User: A phenylalanine on one of this target's loops lies against both the framework and the CDRs of a nanobody. What can mutations teach us about the site around it?

The target, a DUF192 domain-containing protein from a Candidatus Woesearchaeota archaeon: MITNETKSKVLAKDVIICDNVWLSMRGLMFRKELQKGQALLIDLHKDRSAGIHMFFVNFPIDVIWLNSEKLVVESIEDVKPFTLKDPKKFARYILELPKGTLKQKPVSFGDRFTFGLR

The starting nanobody: EVQLVESGGGQVETGGSLRLSCQASGSLSSIFIVAWFRQRPGKEREFVATILVDLGLTTYGSSVKGRFTISRDNAKSTVYLQMNSLKPEDTAVYYCYALDGFSSSWGQGTQVTVSS

Co-folded model of the target and the binder:
């Protein structure tokens, strides 16, 4: 379950975890469109400059970048298929959500998230 | 960390063909995705074609589908973009892009100019 603790909002209950290089590169490739309450969470294991790619992802998504303290450092709405997005700040976690999630449940720089990885 | 070198650009008449090459440092088998992007005059960089290196699976931007073909030669560590039926709107700098683990690389670009 993925929660914005600062705003007391649950963003997802069904979470796909990518905690190694292979899973992280594959991400949402070849999957059906994310549904409400679903998310993909990428753990990069340290703060780093790591963009996302939308190759072979045939639906748009919303994206949140979180640092090692699980604080929001950047977000983008409506990332289109076959595009690349590079964050301006270092992040450890990349949270990929259905398009429209951030419109309904906006986030702010420095919002604290909580989620389990184990 | 992968170094990419594009070649094969140049000037060609409308309806002509060119083949671009993107040679990678090291083996292609260590690269997850290779893609071509282009930047037309006054426009943002846009997706052209991509290949998932392991499976050989390809896809194309809508403006080039049916005219361009991406392929690879593992022995030469090279990805190709065969461009047929070229149009003046295909005039751009073409960039090779590679994704390898958490790292990505861009080539320096090669100019393609299609005259009417």
């Amino acid at each position: 379950m993925i929660t914005n603790e600062t705003k007391s909002k649950v963003l997802a209950k069904d979470v796909i975890i990518c905690d190694n290089v292979w899973l992280s590169m594959r991400g949402l490739m070849f999957r059906k469109e994310l549904q409400k309450g679903q998310a993909l969470l990428i753990d990069l294991h340290k703060d780093r400059s790591a963009g996302i790619h939308m190759f072979f992802v045939n639906f748009p998504i919303d994206v949140i970048w979180l640092n090692s303290e699980k604080l929001v450092v950047e977000s983008i709405e409506d990332v289109k298929p076959f595009t690349l997005k590079d964050p301006k700040k270092f992040a450890r976690y990349i949270l990929e959500l259905p398009k429209g999630t951030l419109k309904q449940k906006p986030v702010s720089f420095g919002d604290r998230f909580t989620f389990g990885l184990r | 960390e992968v170094q990419l070198v594009e070649s094969g650009g140049g000037q060609v008449e409308t309806g002509g063909s060119l083949r671009l090459s993107c040679q990678a440092s090291g083996s292609l088998s260590s690269i997850f995705i290779v893609a071509w992007f282009r930047q037309r005059p006054g426009k943002e960089r846009e997706f052209v074609a991509t290949i998932l290196v392991d499976l050989g699976l390809t896809t194309y931007g809508s403006s080039v589908k049916g005219r361009f073909t991406i392929s690879r030669d593992n022995a030469k560590s090279t990805v190709y973009l065969q461009m047929n039926s070229l149009k003046p709107e295909d005039t751009a700098v073409y960039y090779c892009y590679a994704l390898d683990g958490f790292s990505s690389s861009w080539g320096q670009g090669t100019q393609v100019t299609v005259s009417s």

Model: That residue is the target's Phe55, numbering each chain sequentially rather than by an antibody scheme. The binder surrounds it with Ile33, Ala35, Phe37, Phe47, Thr50 and Tyr97. Nearby are the target's Phe30, Phe56, Phe82 and Leu84, and a helical stretch carrying Val21 and Met25. All structures and outcomes here are computed predictions, untested by experiment.

User: What does T50V+L57I+T58M do in CDR2?

Model: The predicted effect is positive, and this becomes the working design. Binder Val50 meets the target's Phe55 and Phe56 as threonine did, but with a methyl replacing the hydroxyl, which may suit those rings better. Ile57 keeps target Phe56 and loses Phe30, while position 58 still only grazes Phe56. No single mutation can take the credit.

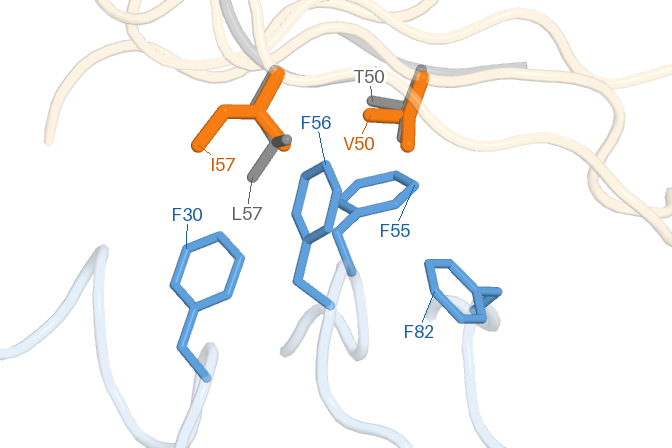
T50V and L57I near target Phe30, Phe55 and Phe56, with old side chains in gray, new ones in orange and target residues in blue. The close-ups each come from a single predicted structure, whose polar contacts are dashed; the discussion ignores those that don't recur across predictions.

User: What about I57F+T59S+G101N+F102Y, across CDR2 and CDR3?

Model: The predicted effect is neutral, so the working design stays. Binder Tyr102 hydrogen-bonds to the backbone of target Asn20 and Val21 but loses Arg48, and Asn101 settles against Val21. Phe57 reaches target Phe30, while the smaller Ser59 lets go of Phe56. Gains and losses may cancel.

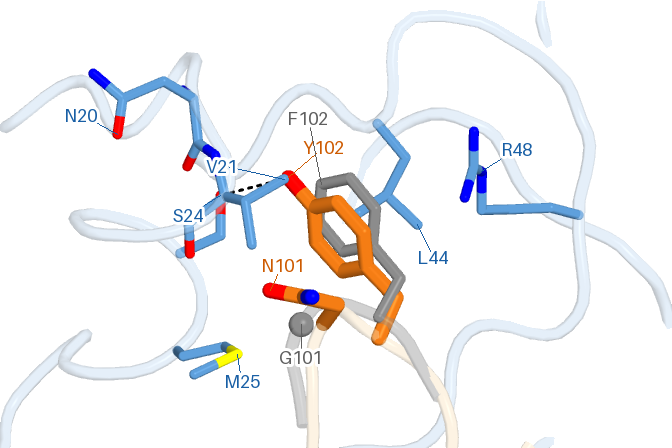
F102Y and G101N beside target Asn20, Val21 and Arg48.

User: And S104K in CDR3?

Model: Predicted binding is essentially unchanged, and the mutation is not kept. The binder's serine has no lasting contact, whereas lysine forms a salt bridge with target Asp86. The cost of drawing charges out of water may offset their attraction.

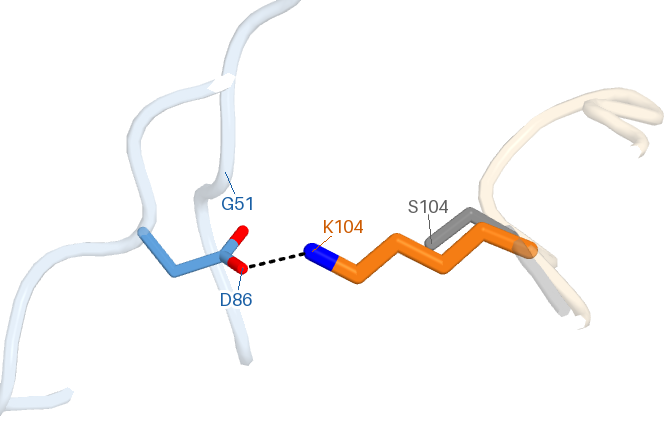
S104K with target Gly51 and Asp86.

User: How does V50S+I57F+F102W fare?

Model: This variant is expected to be a much weaker binder. Its Ser50 loses target Phe56 and puts a polar group against Phe55. The bulky Trp102 trades target Arg48 for Asn20, and Phe57 adds Phe30. Since Phe57 also appears in a neutral variant, the other two mutations are likelier causes.

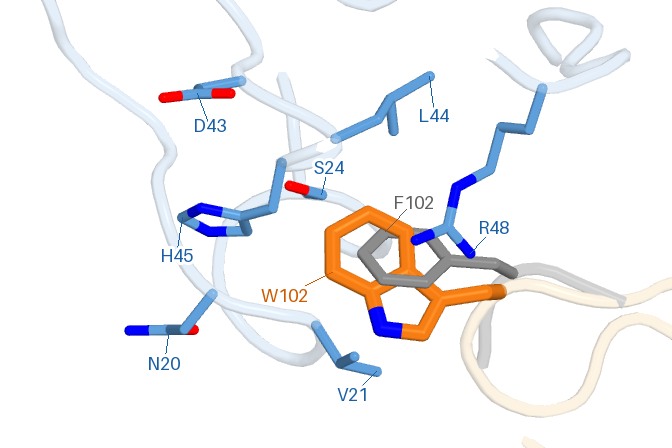
F102W among target Asn20, Val21, Leu44 and Arg48.

User: What happens with F32S+I57R+Y97S, one in each CDR?

Model: The combination is predicted to destabilize the complex severely. Binder Ser32 keeps target Met25 but loses Met29, and Ser97 leaves Phe55 and hardly reaches Leu84. Arg57 brings a charge against target Phe30 and Phe56. Neighboring binder residues pick up contacts, but these apparently cannot replace two aromatic rings.

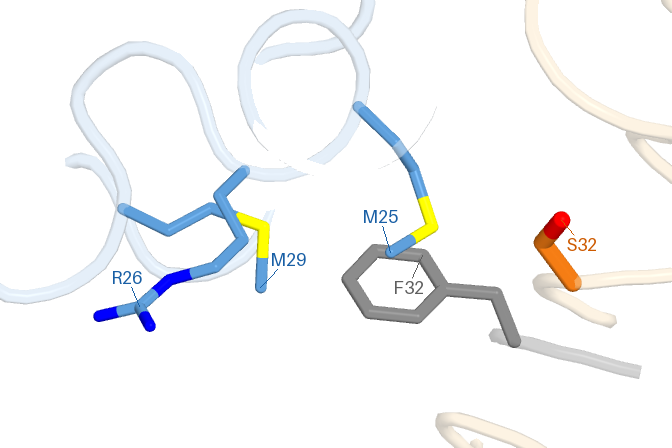
F32S near target Met25 and Met29.

User: And I57V+Y97Q+F102L?

Model: These are expected to hurt a great deal. Binder Gln97 only brushes target Phe55 and Leu84, both of which tyrosine packs against. Val57 retains target Phe56, and Leu102 keeps Val21, Leu44 and Arg48 while losing Ser24. Losing the ring at 97 is a plausible cause, though it is not isolated.

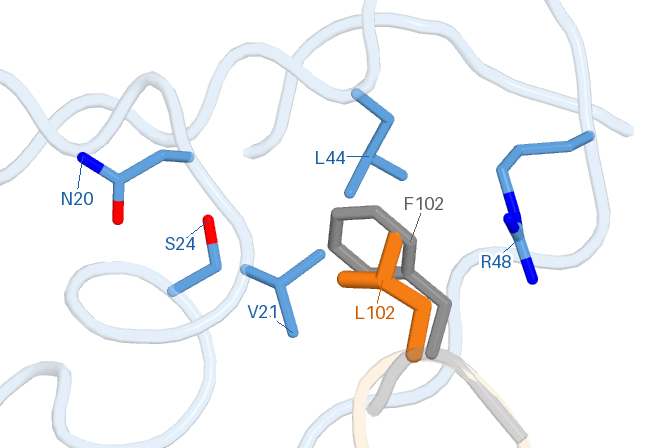
F102L with target Val21, Ser24, Leu44 and Arg48.

User: What does L52S do in CDR2?

Model: Its predicted effect is negative. The binder's leucine spans target Met29, Phe30 and Phe56, while serine reaches only Phe56. Binder Leu55 picks up Phe30, and binder Phe32 picks up Arg26, without making up the difference. This single mutation suggests that the patch needs a sizable nonpolar side chain.

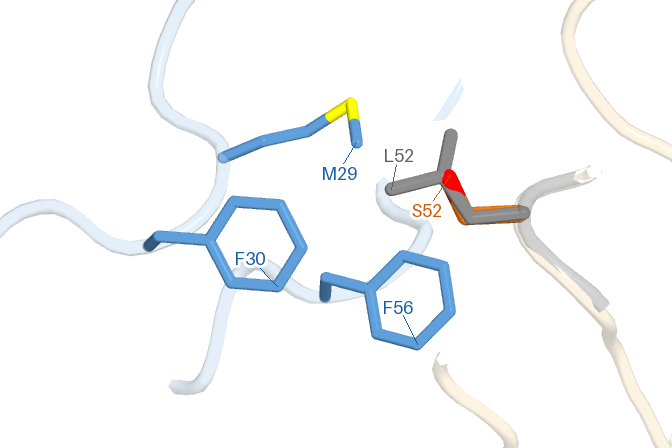
L52S beside target Met29, Phe30 and Phe56.

User: How about I33Y+L52G+Y97N+D100G?

Model: A far weaker binder is expected. Its Gly52 has no side chain to cover target Met29 and Phe30, and Asn97 keeps Leu84 but loses Phe55. Tyr33 adds target His53, while position 100 remains marginal. Binder Thr59 and Leu99 also slip off Phe56 and His53, respectively. Stripping two hydrophobic patches probably outweighs the additions.

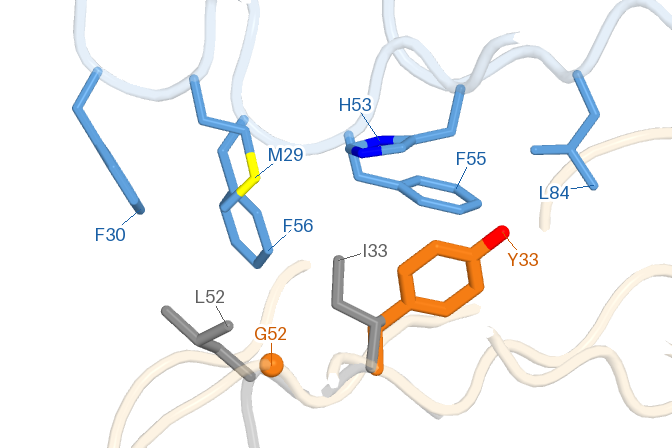
I33Y and L52G near target Met29, Phe30, His53 and Phe55.

User: And F32M+I33D+L99K+G101R, in CDR1 and CDR3?

Model: The predicted effect is strongly negative. The variant cannot be placed reliably on the target, so its contacts are unknown. Charges replace binder Ile33 and Leu99, which lie against target Phe55 and His53 in the working design. Burying them would be costly, but that explanation is only an inference.

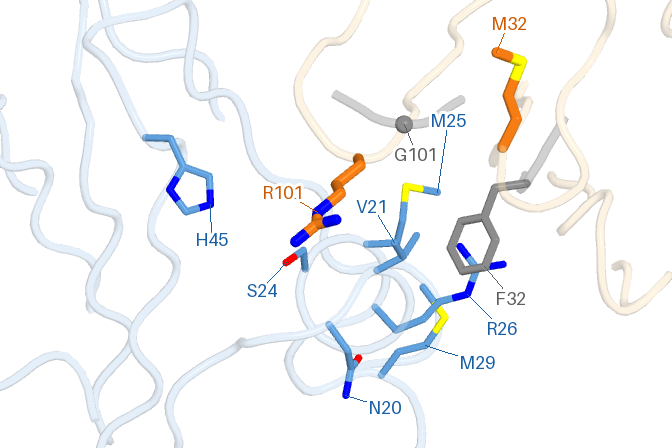
G101R and F32M with target Val21, Met25 and Met29.

User: What about F102Y alone?

Model: It is predicted to stabilize the complex, and it joins the working design. Binder Tyr102 loses target Ser24 but still packs against Val21, Leu44 and Arg48, and adds a hydrogen bond to the Val21 backbone. A ring with a polar tip seems to suit this partly polar site. In the earlier neutral variant, the accompanying mutations may have masked that benefit.

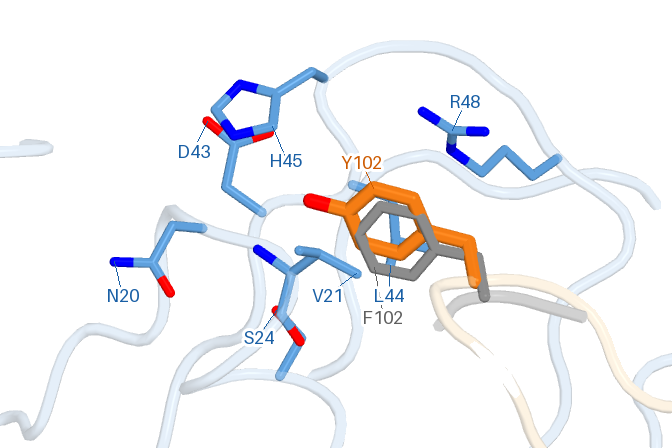
F102Y among target Val21, Leu44 and Arg48.

User: What comes of I33L+L99I+D100Q+S104K?

Model: This set is expected to help, and all four are carried forward. Binder Leu33 keeps target Phe55 but gives up Met29, and Ile99 adds Met25 to its His53 contact. Gln100 removes a charge while still only skimming Met25. Lys104 now rests on target Gly51 and hydrogen-bonds to its backbone. S104K alone is neutral in an earlier design, so the gain may come from the other mutations or from the combination.

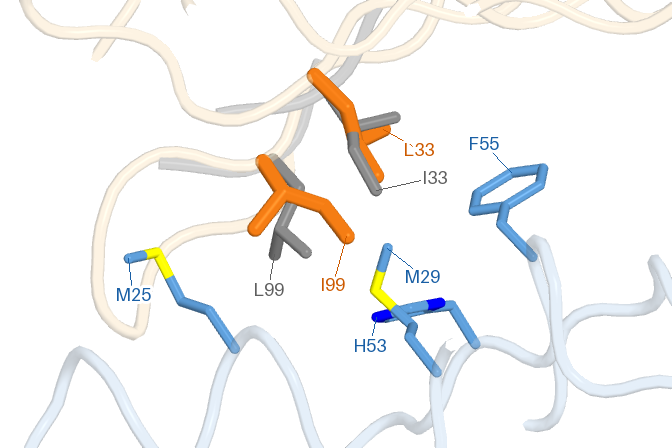
I33L and L99I near target Met25, Met29, His53 and Phe55.

User: And Y97T+I99V+G101S, all in CDR3?

Model: They are predicted to destabilize the complex greatly. Binder Thr97 loses target Phe55 and scarcely meets Leu84, while Val99 loses Met25 and most of its hold on His53. Ser101 stays marginal, and Lys104 moves from target Gly51 to Leu84 and Asp86. The shorter side chains at 97 and 99 probably leave the interface underfilled.

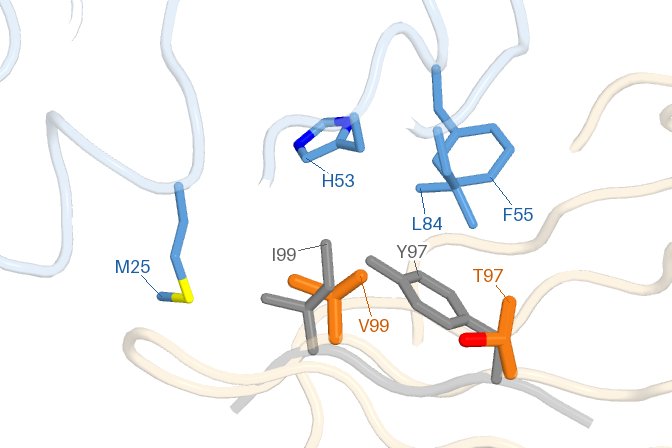
Y97T and I99V with target Met25, His53, Phe55 and Leu84.

User: How does F32L+L33Y+L52V+T59A turn out?

Model: Expect a much weaker binder. Its Tyr33 gains target Met29, His53 and a hydrogen bond to the Met25 backbone. However, Leu32 trades target Met29 for Trp22, and Val52 loses Met29 and Phe30. Ala59 keeps threonine's partners. A new hydrogen bond is not enough here, perhaps because packing is lost around it.

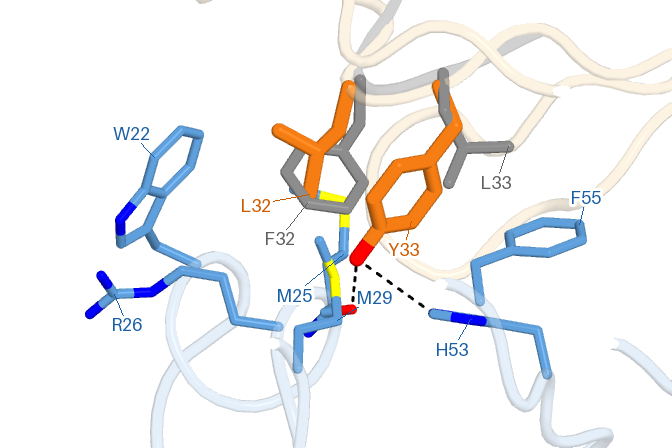
L33Y and F32L near target Trp22, Met25, Met29 and His53.

User: What about A35M+T59M+G101M?

Model: The predicted effect is heavily negative. Binder Met35 and Met59 keep their predecessors' partners, and Met101 packs against target Val21. Yet binder Leu33, Val50 and Tyr97 all lose target Phe55. The extra bulk, perhaps at 35 where alanine directly meets that ring, may push it out of its pocket.

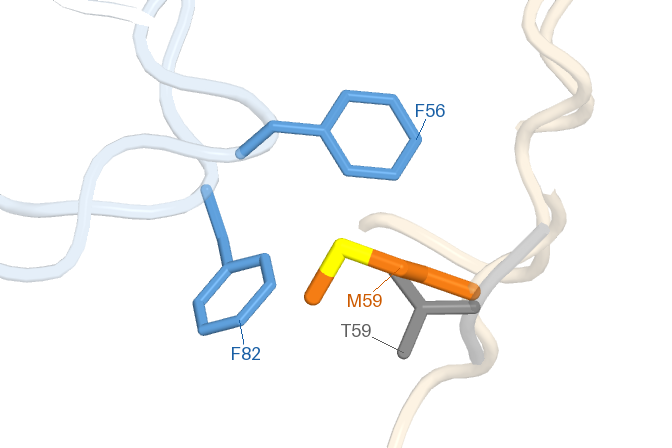
T59M beside target Phe56 and Phe82.

User: And L52I+G101T+Y102N?

Model: That is expected to hurt. Binder Asn102 loses the backbone hydrogen bond and target Leu44, and only grazes Val21 and Arg48. Ile52 keeps all of leucine's partners, Thr101 meets target Val21, and Lys104 loses its packing on Gly51. The missing tyrosine is the likeliest explanation.

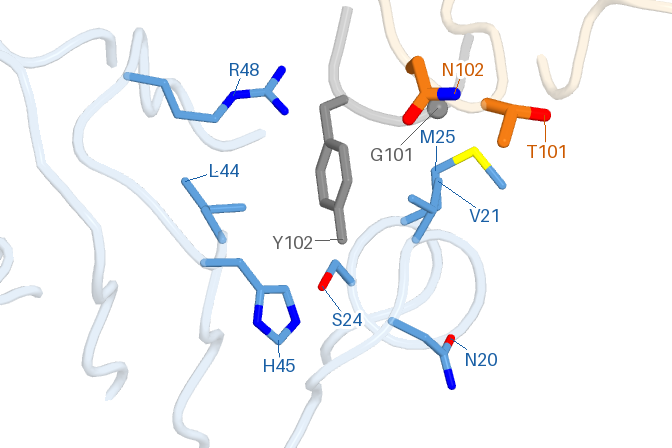
Y102N and G101T with target Val21, Leu44 and Arg48.

User: What does V50T+M58T+I99L+K104S do?

Model: Restoring these starting residues is expected to give a far weaker binder. Its Ser104 loses target Gly51, but positions 50, 58 and 99 keep the same partners, so the contacts do not readily explain so large a drop. Side-chain shape or the returning hydroxyl at 50 may matter.

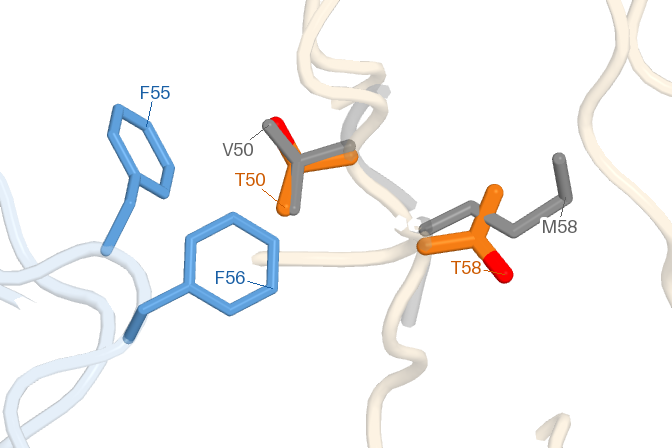
V50T and M58T near target Phe55 and Phe56.

User: And F32Y in CDR1?

Model: It is expected neither to help nor to hurt, and phenylalanine stays. Binder Tyr32 lies against target Met25 and Met29 just as Phe32 does. The ring appears to do the work, with the hydroxyl gaining no hydrogen bond to the target.

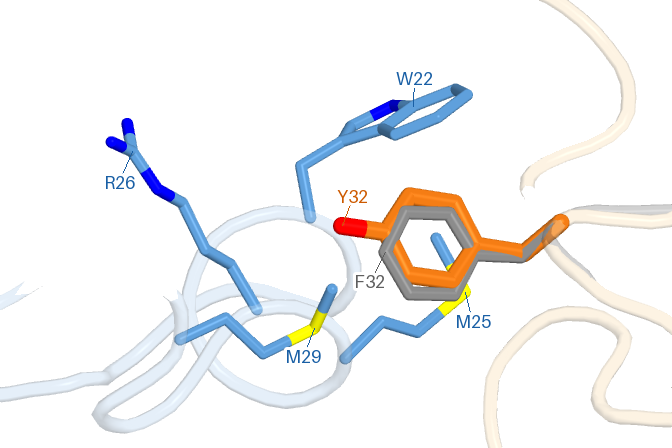
F32Y beside target Met25 and Met29.

User: Which design is best overall?

Model: The one carrying I33L+T50V+L57I+T58M+L99I+D100Q+F102Y+S104K. It is predicted to bind much more strongly than the start, and its interface is modelled with confidence.

Its sequence: EVQLVESGGGQVETGGSLRLSCQASGSLSSIFLVAWFRQRPGKEREFVAVILVDLGIMTYGSSVKGRFTISRDNAKSTVYLQMNSLKPEDTAVYYCYAIQGYSKSWGQGTQVTVSS

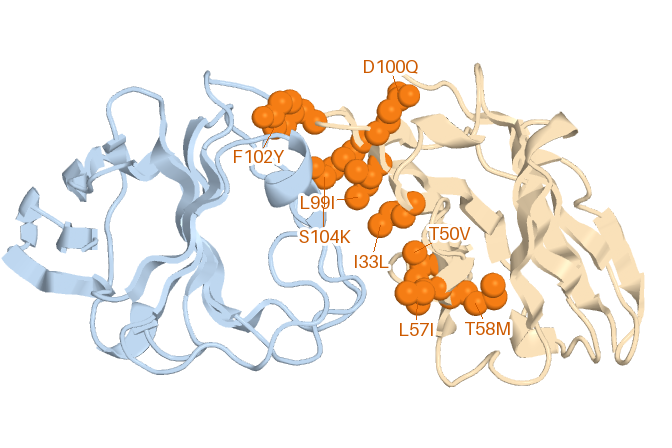
The whole final complex, with the target in pale blue, the binder in pale orange and side chains that differ from the start as orange spheres.

User: So what does this target want from a binder?

Model: The predictions favor a snug, largely nonpolar pocket for target Phe55, built from binder Leu33, a small Ala35, Val50, Tyr97 and the framework's Phe37 and Phe47. Every variant replacing Tyr97 fares much worse, though always alongside other mutations. Binder Ile57 and Thr59 help cover target Phe56, and Trp106 meets Leu84.

Target Met25, Met29 and Phe30 appear to want substantial hydrophobic partners: an aromatic ring at binder position 32, leucine at 52, and isoleucine at 99, which also meets target His53. Polar groups seem most useful where they reach the target's backbone while also packing, as binder Tyr102 does at Val21 and, less certainly, Lys104 at Gly51.

The predictions argue against small or polar replacements at binder positions 52 and 97. More tentatively, they disfavor serine or threonine at 50, charges at 33 and 99, and extra bulk crowding target Phe55.